A valine on one strand of the target sits where a helix, a strand and the loops of the starting minibinder converge. The target is a TrkA C-terminal domain-containing protein from Mycobacteriaceae, possibly just one domain of it.

Target: VRLTESRQGLANLGEVTLPDDAPWGGKPAKRLELPRDATLVTILRGPRVIVPERDEPLEGGDELLFVAVAEAEDEIRELVLNPQQR

Starting binder: DNDSPYFTMTIERDPDTGKLTVYLTLYTSDPDQDEEVYEKAFKNIALALFNINFGKPTKMEVEKDDDGIWTFTLYNEETGKELVLIARVIILQ

Folding the sequences together gives this model.
Amino acid sequence: VRLTESRQGLANLGEVTLPDDAPWGGKPAKRLELPRDATLVTILRGPRVIVPERDEPLEGGDELLFVAVAEAEDEIRELVLNPQQR
Amino acid sequence: DNDSPYFTMTIERDPDTGKLTVYLTLYTSDPDQDEEVYEKAFKNIALALFNINFGKPTKMEVEKDDDGIWTFTLYNEETGKELVLIARVIILQ
């Protein structure tokens, strides 16, 4: 993903891959509780594109795509990869 | 790895108006997904990008041409903010 003007304050299409042993398996995507300035827009699962609107259960290995400002990306990755602190 | 879909995205911002133009390409090796799924994914990305940069849009236009290229045009008619997302799917083989 490439931004042409400024990296600060512009939206970005970020990605985080769920670990195979993450506690998210079987839980609906809305359980992620993303920050208000972040939106889950797509799940990539194996060769398939999945639209999250279907409330489909998350699986290990899923690539989660989200739109967020750059400064929120680390928070989102930590939330996804280390959910027990919540 | 080779079978996983992925996106490439470029965002350009007009320095005078603030209009965003987004070029989005989905690369996929799965030829059998319904194009409606791709359209919905592209729409979600366009809406999310508009919302985070400009707030809520008041209007959205969606077109898909004969070459398989979608154009999503989002406006807020009260503020004059505009985003155009141009998207396509490339089947990897």

That valine is target V49. Binder helix 1 runs from it past target V41 and V67 toward A11, while strand 1 rests on target L13 and L65. All structures here are computed, and outcomes are judged from those predicted interfaces rather than measured. Each round mutates the incumbent, the best binder so far.

## Round 1: Two tryptophans

L24W+Y38W replaces a strand 2 leucine with no steady target contact and a helix tyrosine lying on target V49. Predicted affinity falls sharply. W24 reaches target L13 and L65, and W38 keeps V49, but binder P5 and V37 lose that valine and N44 loses target V41. The bulk probably disturbs neighbouring packing.

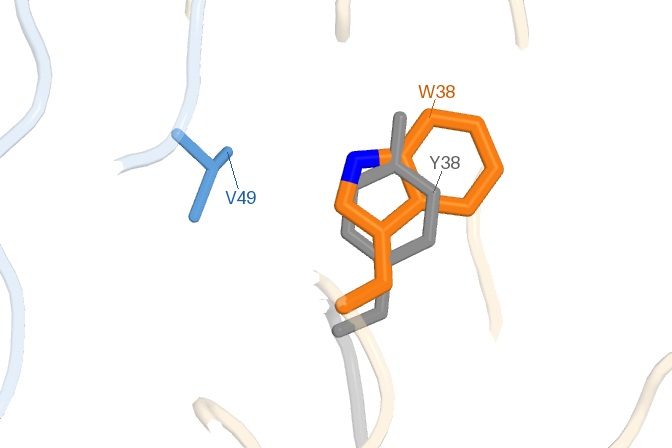
Y38W beside target V49, with the old side chain gray, the new one orange and the target blue. Only one of the repeated predictions is pictured each time, with dashes for its possible hydrogen bonds; the text goes by what most predictions agree on, which may be fewer bonds.

## Round 2: Positions 7 and 44

F7L+N44Y changes residues resting on target L65 and V41, respectively. The design ranks lower. L7 only grazes the target, and Y44 lies on target V51 instead, so either lost contact could be responsible.

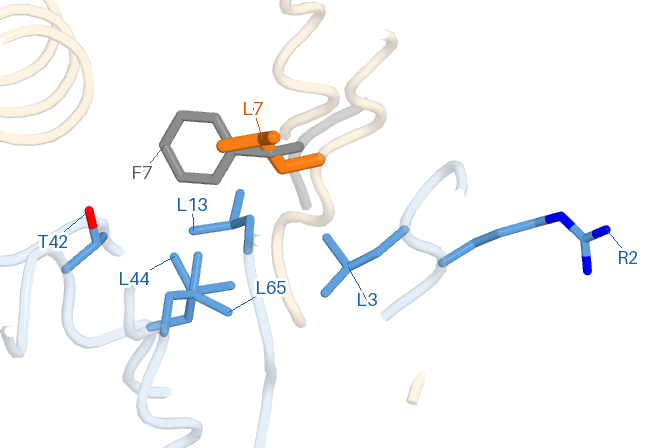
F7L near target L13, L44 and L65.

## Round 3: Strand and mid-helix

In F7L+E12Q+N44H+A48S, the old F7 touches target L65, N44 touches V41, and A48 touches T39 and V67; E12 has no steady partner. A large predicted loss follows. H44 keeps target V41 and hydrogen-bonds to its backbone, but L7 trades target L65 for L13, and S48 retains only V67. Thinner nonpolar packing may be the cost.

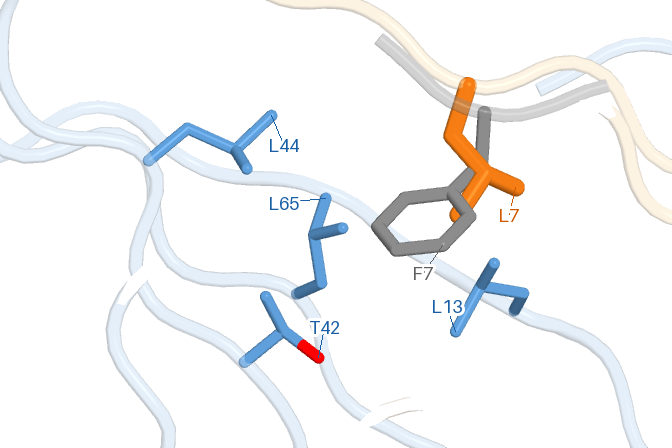
F7L among target L13, T42, L44 and L65.

## Round 4: Histidine in strand 1

F7H+S29A alters the ring on target L65 and a serine skimming target P47. Predicted affinity falls. The pose shifts: H7 meets target L13 and E15, A29 settles on P47, and binder P5 loses its contacts. A polar ring may suit the leucine surface less well.

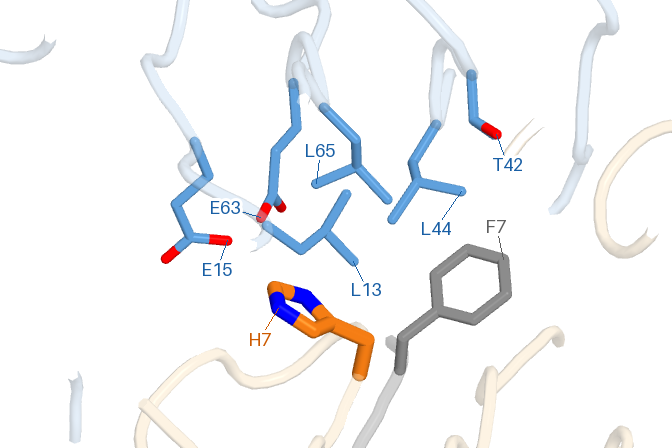
F7H with target L13, E15 and L65.

## Round 5: Both strands and the helix

F7M+E12I+L24D+I52F changes F7 on target L65, I52 on target A11, A68 and V69, and two residues without steady contacts. It ranks far lower. M7 and F52 still pack against the target, but binder P5 loses target V49 and N44 loses V41. D24 finds no partner and may put a charge in the binder's core.

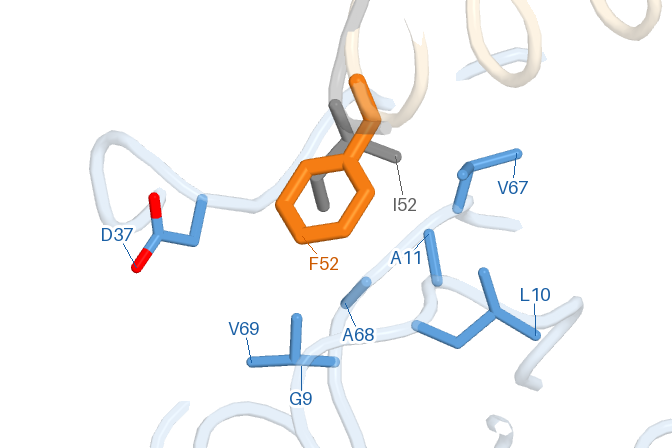
I52F near target A11, D37 and V69.

## Round 6: Positions 11, 24, 37 and 53

Before I11L+L24Y+V37P+N53L, only V37 of these has a firm contact, with target V49; I11 and N53 brush target A11. The predicted loss is large. In a shifted pose, Y24 reaches target L13 and L53 reaches T4, S6 and A11, while P37 scarcely meets V49. Proline, lacking a backbone NH, may distort the helix.

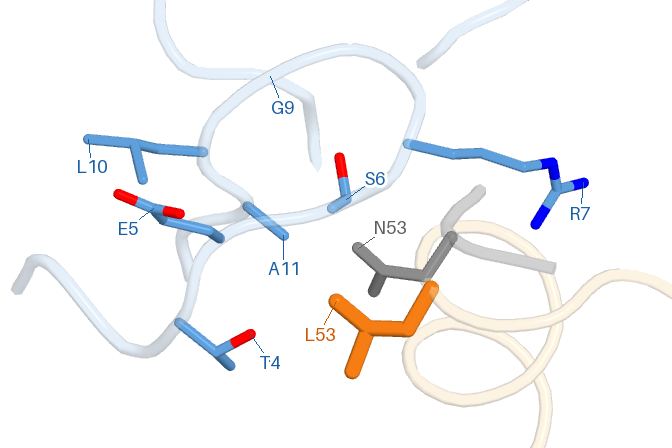
N53L beside target T4, S6 and A11.

## Round 7: Positions 8 and 52

T8E+I52L changes an unengaged threonine and the isoleucine on target A11, A68 and V69. The ranking hardly moves. L52 keeps those partners and adds target D37, while E8 only skims target L3. Leucine appears tolerated, but the incumbent stays.

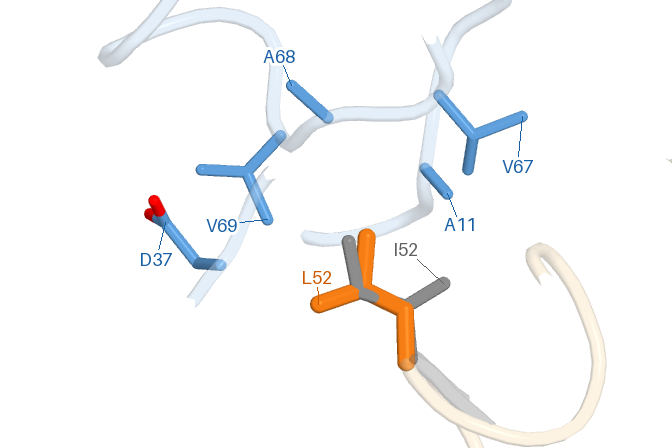
I52L against target A11, D37, A68 and V69.

## Round 8: Around position 9

S4K+M9W+T10E+L49V replaces M9 on target L13, L49 on target V67, and two marginal contacts. Predicted affinity is about level. W9 spreads over target E5, A11, N12 and L13, K4 meets target E63, and binder V49 keeps V67. The wider contact brings no net benefit, for reasons that are unclear.

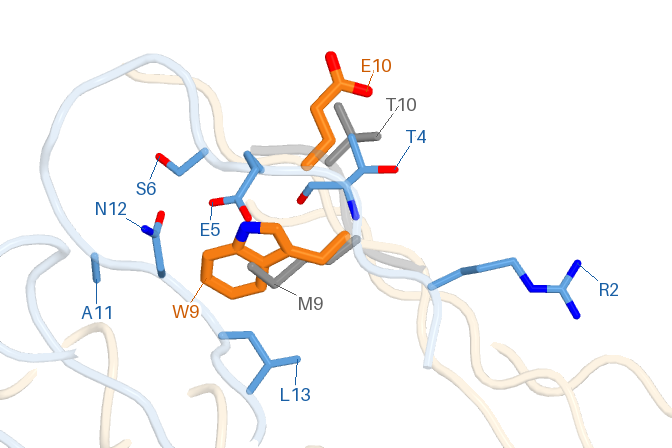
M9W+T10E near target T4, E5, N12 and L13.

## Round 9: Loop and helix

D30E+Q33K+I45F+I52F alters contacts with target P47, R48/V49, V41 and the A11 patch, respectively; Q33 also hydrogen-bonds to the V49 backbone. This ranks lower. F45 adds target L13, but F52 loses A68 and K33 disengages. Losing the glutamine's hydrogen bond is a plausible cause.

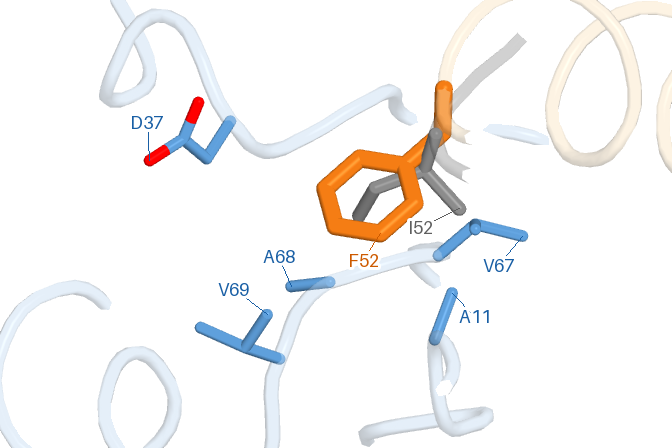
I52F with target A11, A68 and V69.

## Round 10: Two conservative swaps

I11V+N44Q shortens a residue grazing target A11 and lengthens the amide on target V41. There is no clear predicted change. V11 picks up target L10 while Q44 loosens from V41, perhaps an even trade.

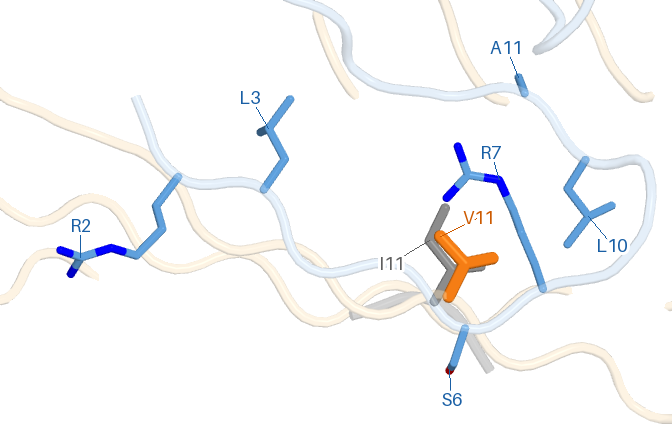
I11V near target L10 and A11.

## Round 11: Positions 3, 7, 44 and 52

D3E+F7L+N44F+I52L changes an aspartate brushing target G46 and P47, plus the residues on target L65, V41 and the A11 patch. Predicted affinity falls. L7 holds target L13 and L65, and L52 broadens its contacts, but E3 and F44 find no firm partner. Every design with F7L has ranked lower, though always with N44 also mutated.

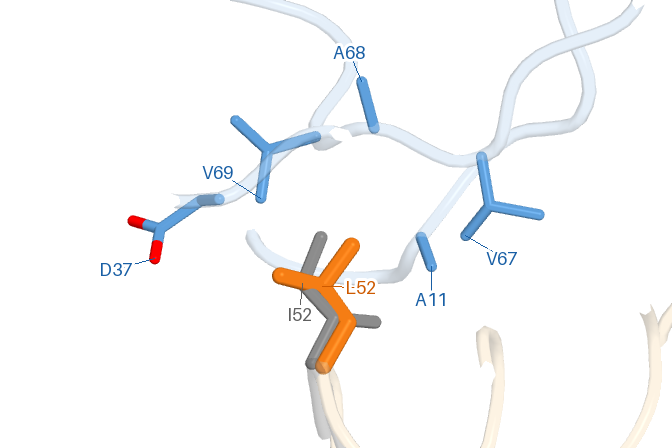
I52L among target A11, D37, V67 and V69.

## Round 12: Along helix 1

V37L+A41M+N44S+A48L remodels the helix face covering target V49, V41, T39 and V67, where A41 touches only lightly. The design ranks far lower. L37 moves to target V51 and R54, M41 takes V41 from position 44, and L48 adds target A38. Binder Q33 loses its packing and hydrogen bond, suggesting that the larger side chains displace it.

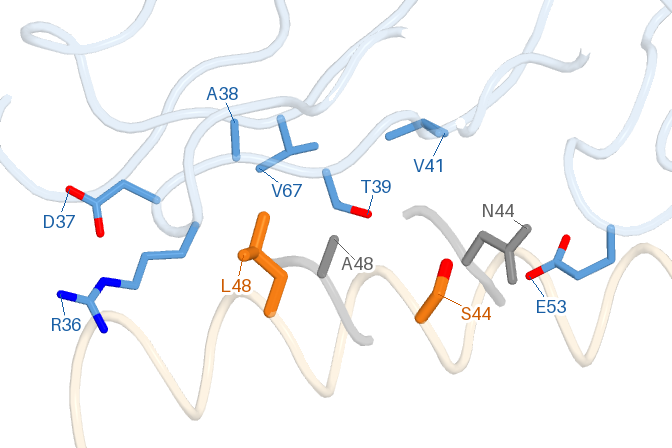
A48L+N44S near target A38, T39, V41 and V67.

## Round 13: The N-terminal segment

D3T+P5N+F7W+R13N replaces P5 on target L44, P47 and V49, F7 on target L65, and two peripheral residues. The result is a near tie. N5 hydrogen-bonds to target V1 and G46, and W7 to V1, L3 and E15. Binder L26 and N44 lose their packing, which may cancel the new bonds.

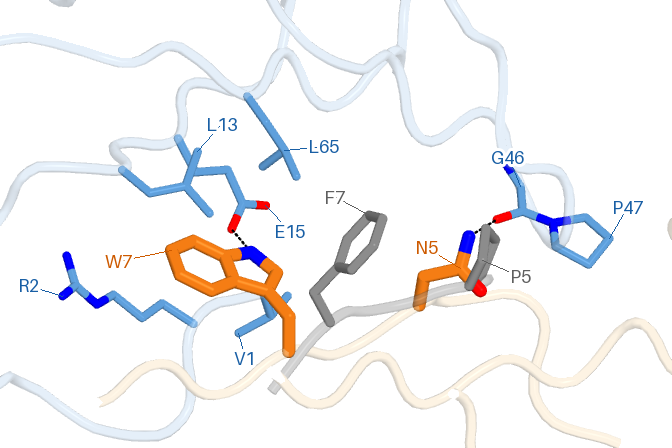
F7W+P5N with target V1, E15, G46 and L65.

## Round 14: Positions 5 and 40

P5A+K40E changes the proline on target L44, P47 and V49 and reverses the charge of a lysine on target V51. Predicted affinity rises, and both mutations enter the incumbent. A5 keeps target L44 and P47 and makes a backbone hydrogen bond with G46, plausibly through the NH that proline lacks. E40 keeps target V51 and forms a salt bridge with R54, although like-charged E53 is close.

Binder F7 also gains target T42 and L44, and T28 bonds to the target P47 backbone. Either mutation could account for the gain.

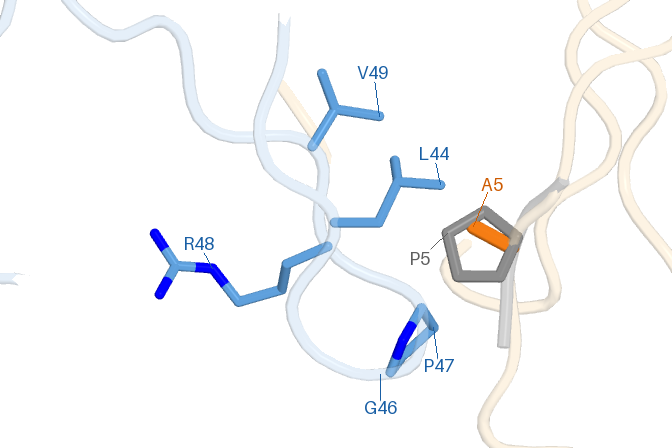
P5A beside target L44, G46 and P47.

## Round 15: Tyrosine in strand 1

F7Y+E12K+R13K+S29A adds a hydroxyl to the ring on target T42, L44 and L65; the other positions touch lightly at most. The rank is essentially unchanged. Y7 hydrogen-bonds to target T42 but leaves L44, and binder N44 loses a bond to the target V41 backbone, possibly balancing out.

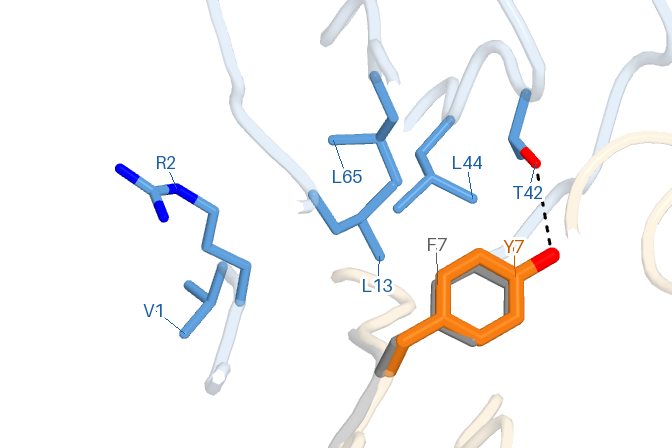
F7Y among target T42, L44 and L65.

## Round 16: Positions 11, 29, 37 and 52

In I11M+S29T+V37I+I52L, the old I11 bonds through its backbone to target S6, S29 skims P47, V37 rests on V49, and I52 covers A11 and V67 through V69. This is a predicted gain, and all four carry forward. M11 meets target L10, I37 spans V49 and R54, and L52 sits on A11, D37, A38 and V67; T29 stays marginal. Binder N53 now engages target L10 and the A11 backbone.

Better fit at both ends of the helix may explain it. I52L has also appeared in level and lower-ranked designs, so it cannot be credited alone.

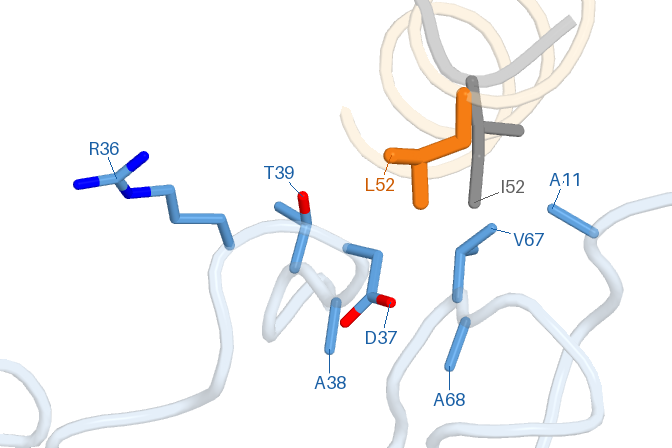
I52L against target A11, D37, A38 and V67.

## Round 17: Two hydroxyls

E40S+I45T replaces the glutamate paired with target R54 and the isoleucine on target V41. Predicted affinity holds steady, and the incumbent stays. Both new residues touch only lightly, but binder F7 and A41 gain target T42 and I37 gains V51, which may compensate. The E40 salt bridge looks dispensable here.

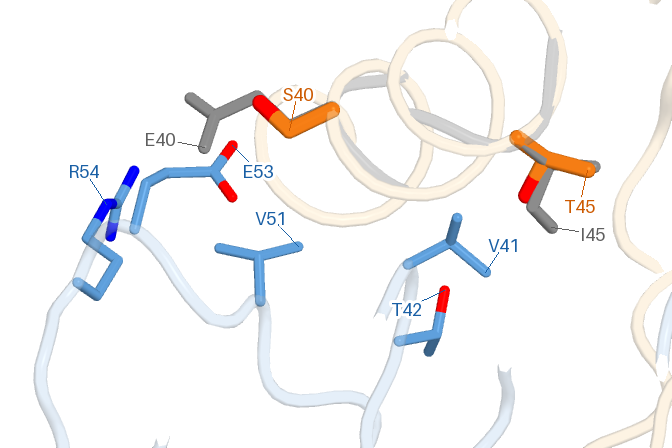
E40S+I45T near target V41, E53 and R54.

## Round 18: Positions 5, 9, 33 and 45

A5P+M9N+Q33W+I45F changes I45 on target V41 and three residues bonded to target backbone: A5 at G46, M9 at R2 and T4, and Q33 at V49. It ranks lower. F45 packs more widely and N9 bonds to target N12, but those backbone bonds vanish, W33 disengages, and binder T28 and D30 release target P47. Extra packing apparently cannot replace these attachments.

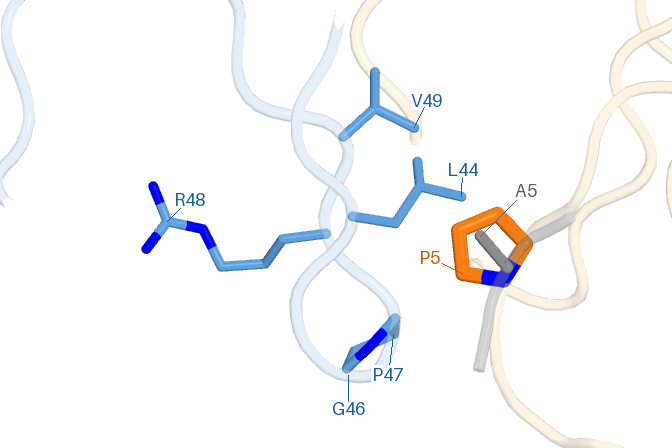
A5P with target G46, P47 and V49.

## What the predictions favor

The best design comes from round 16. It carries P5A+I11M+S29T+V37I+K40E+I52L, ranks far above the start and has a confidently predicted interface.

Final binder: DNDSAYFTMTMERDPDTGKLTVYLTLYTTDPDQDEEIYEEAFKNIALALFNLNFGKPTKMEVEKDDDGIWTFTLYNEETGKELVLIARVIILQ

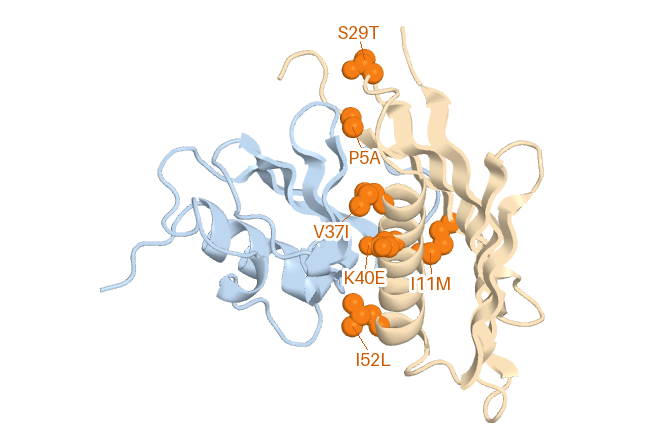
The final complex, with the target pale blue, the binder pale orange and the mutated side chains as orange spheres.

The predictions favor nonpolar packing framed by hydrogen bonds to the target backbone, though no mutation is tested alone. Around target G46 to V49, that means a free backbone NH at binder position 5, threonine at 28 and glutamine at 33, with L26, I37 and Y38 enclosing the valine. Every design that loses the Q33 contact ranks lower. Strand 1 pairs with the target's N-terminus, and does best with phenylalanine, tyrosine or tryptophan at 7 over target L65 and a large nonpolar residue at 9 over target L13.

On the helix, the models favor an amide at 44 near target V41, alanine at 48, and aliphatic residues at 49 and 52 near target V67. Binder E36 and E40 complement target R54, although E40 appears replaceable. The changes to avoid, each seen only in combination, are proline within the helix, added bulk at 41 and 48, aromatic residues at 44, leucine or histidine at 7, and a charge or large ring at 24.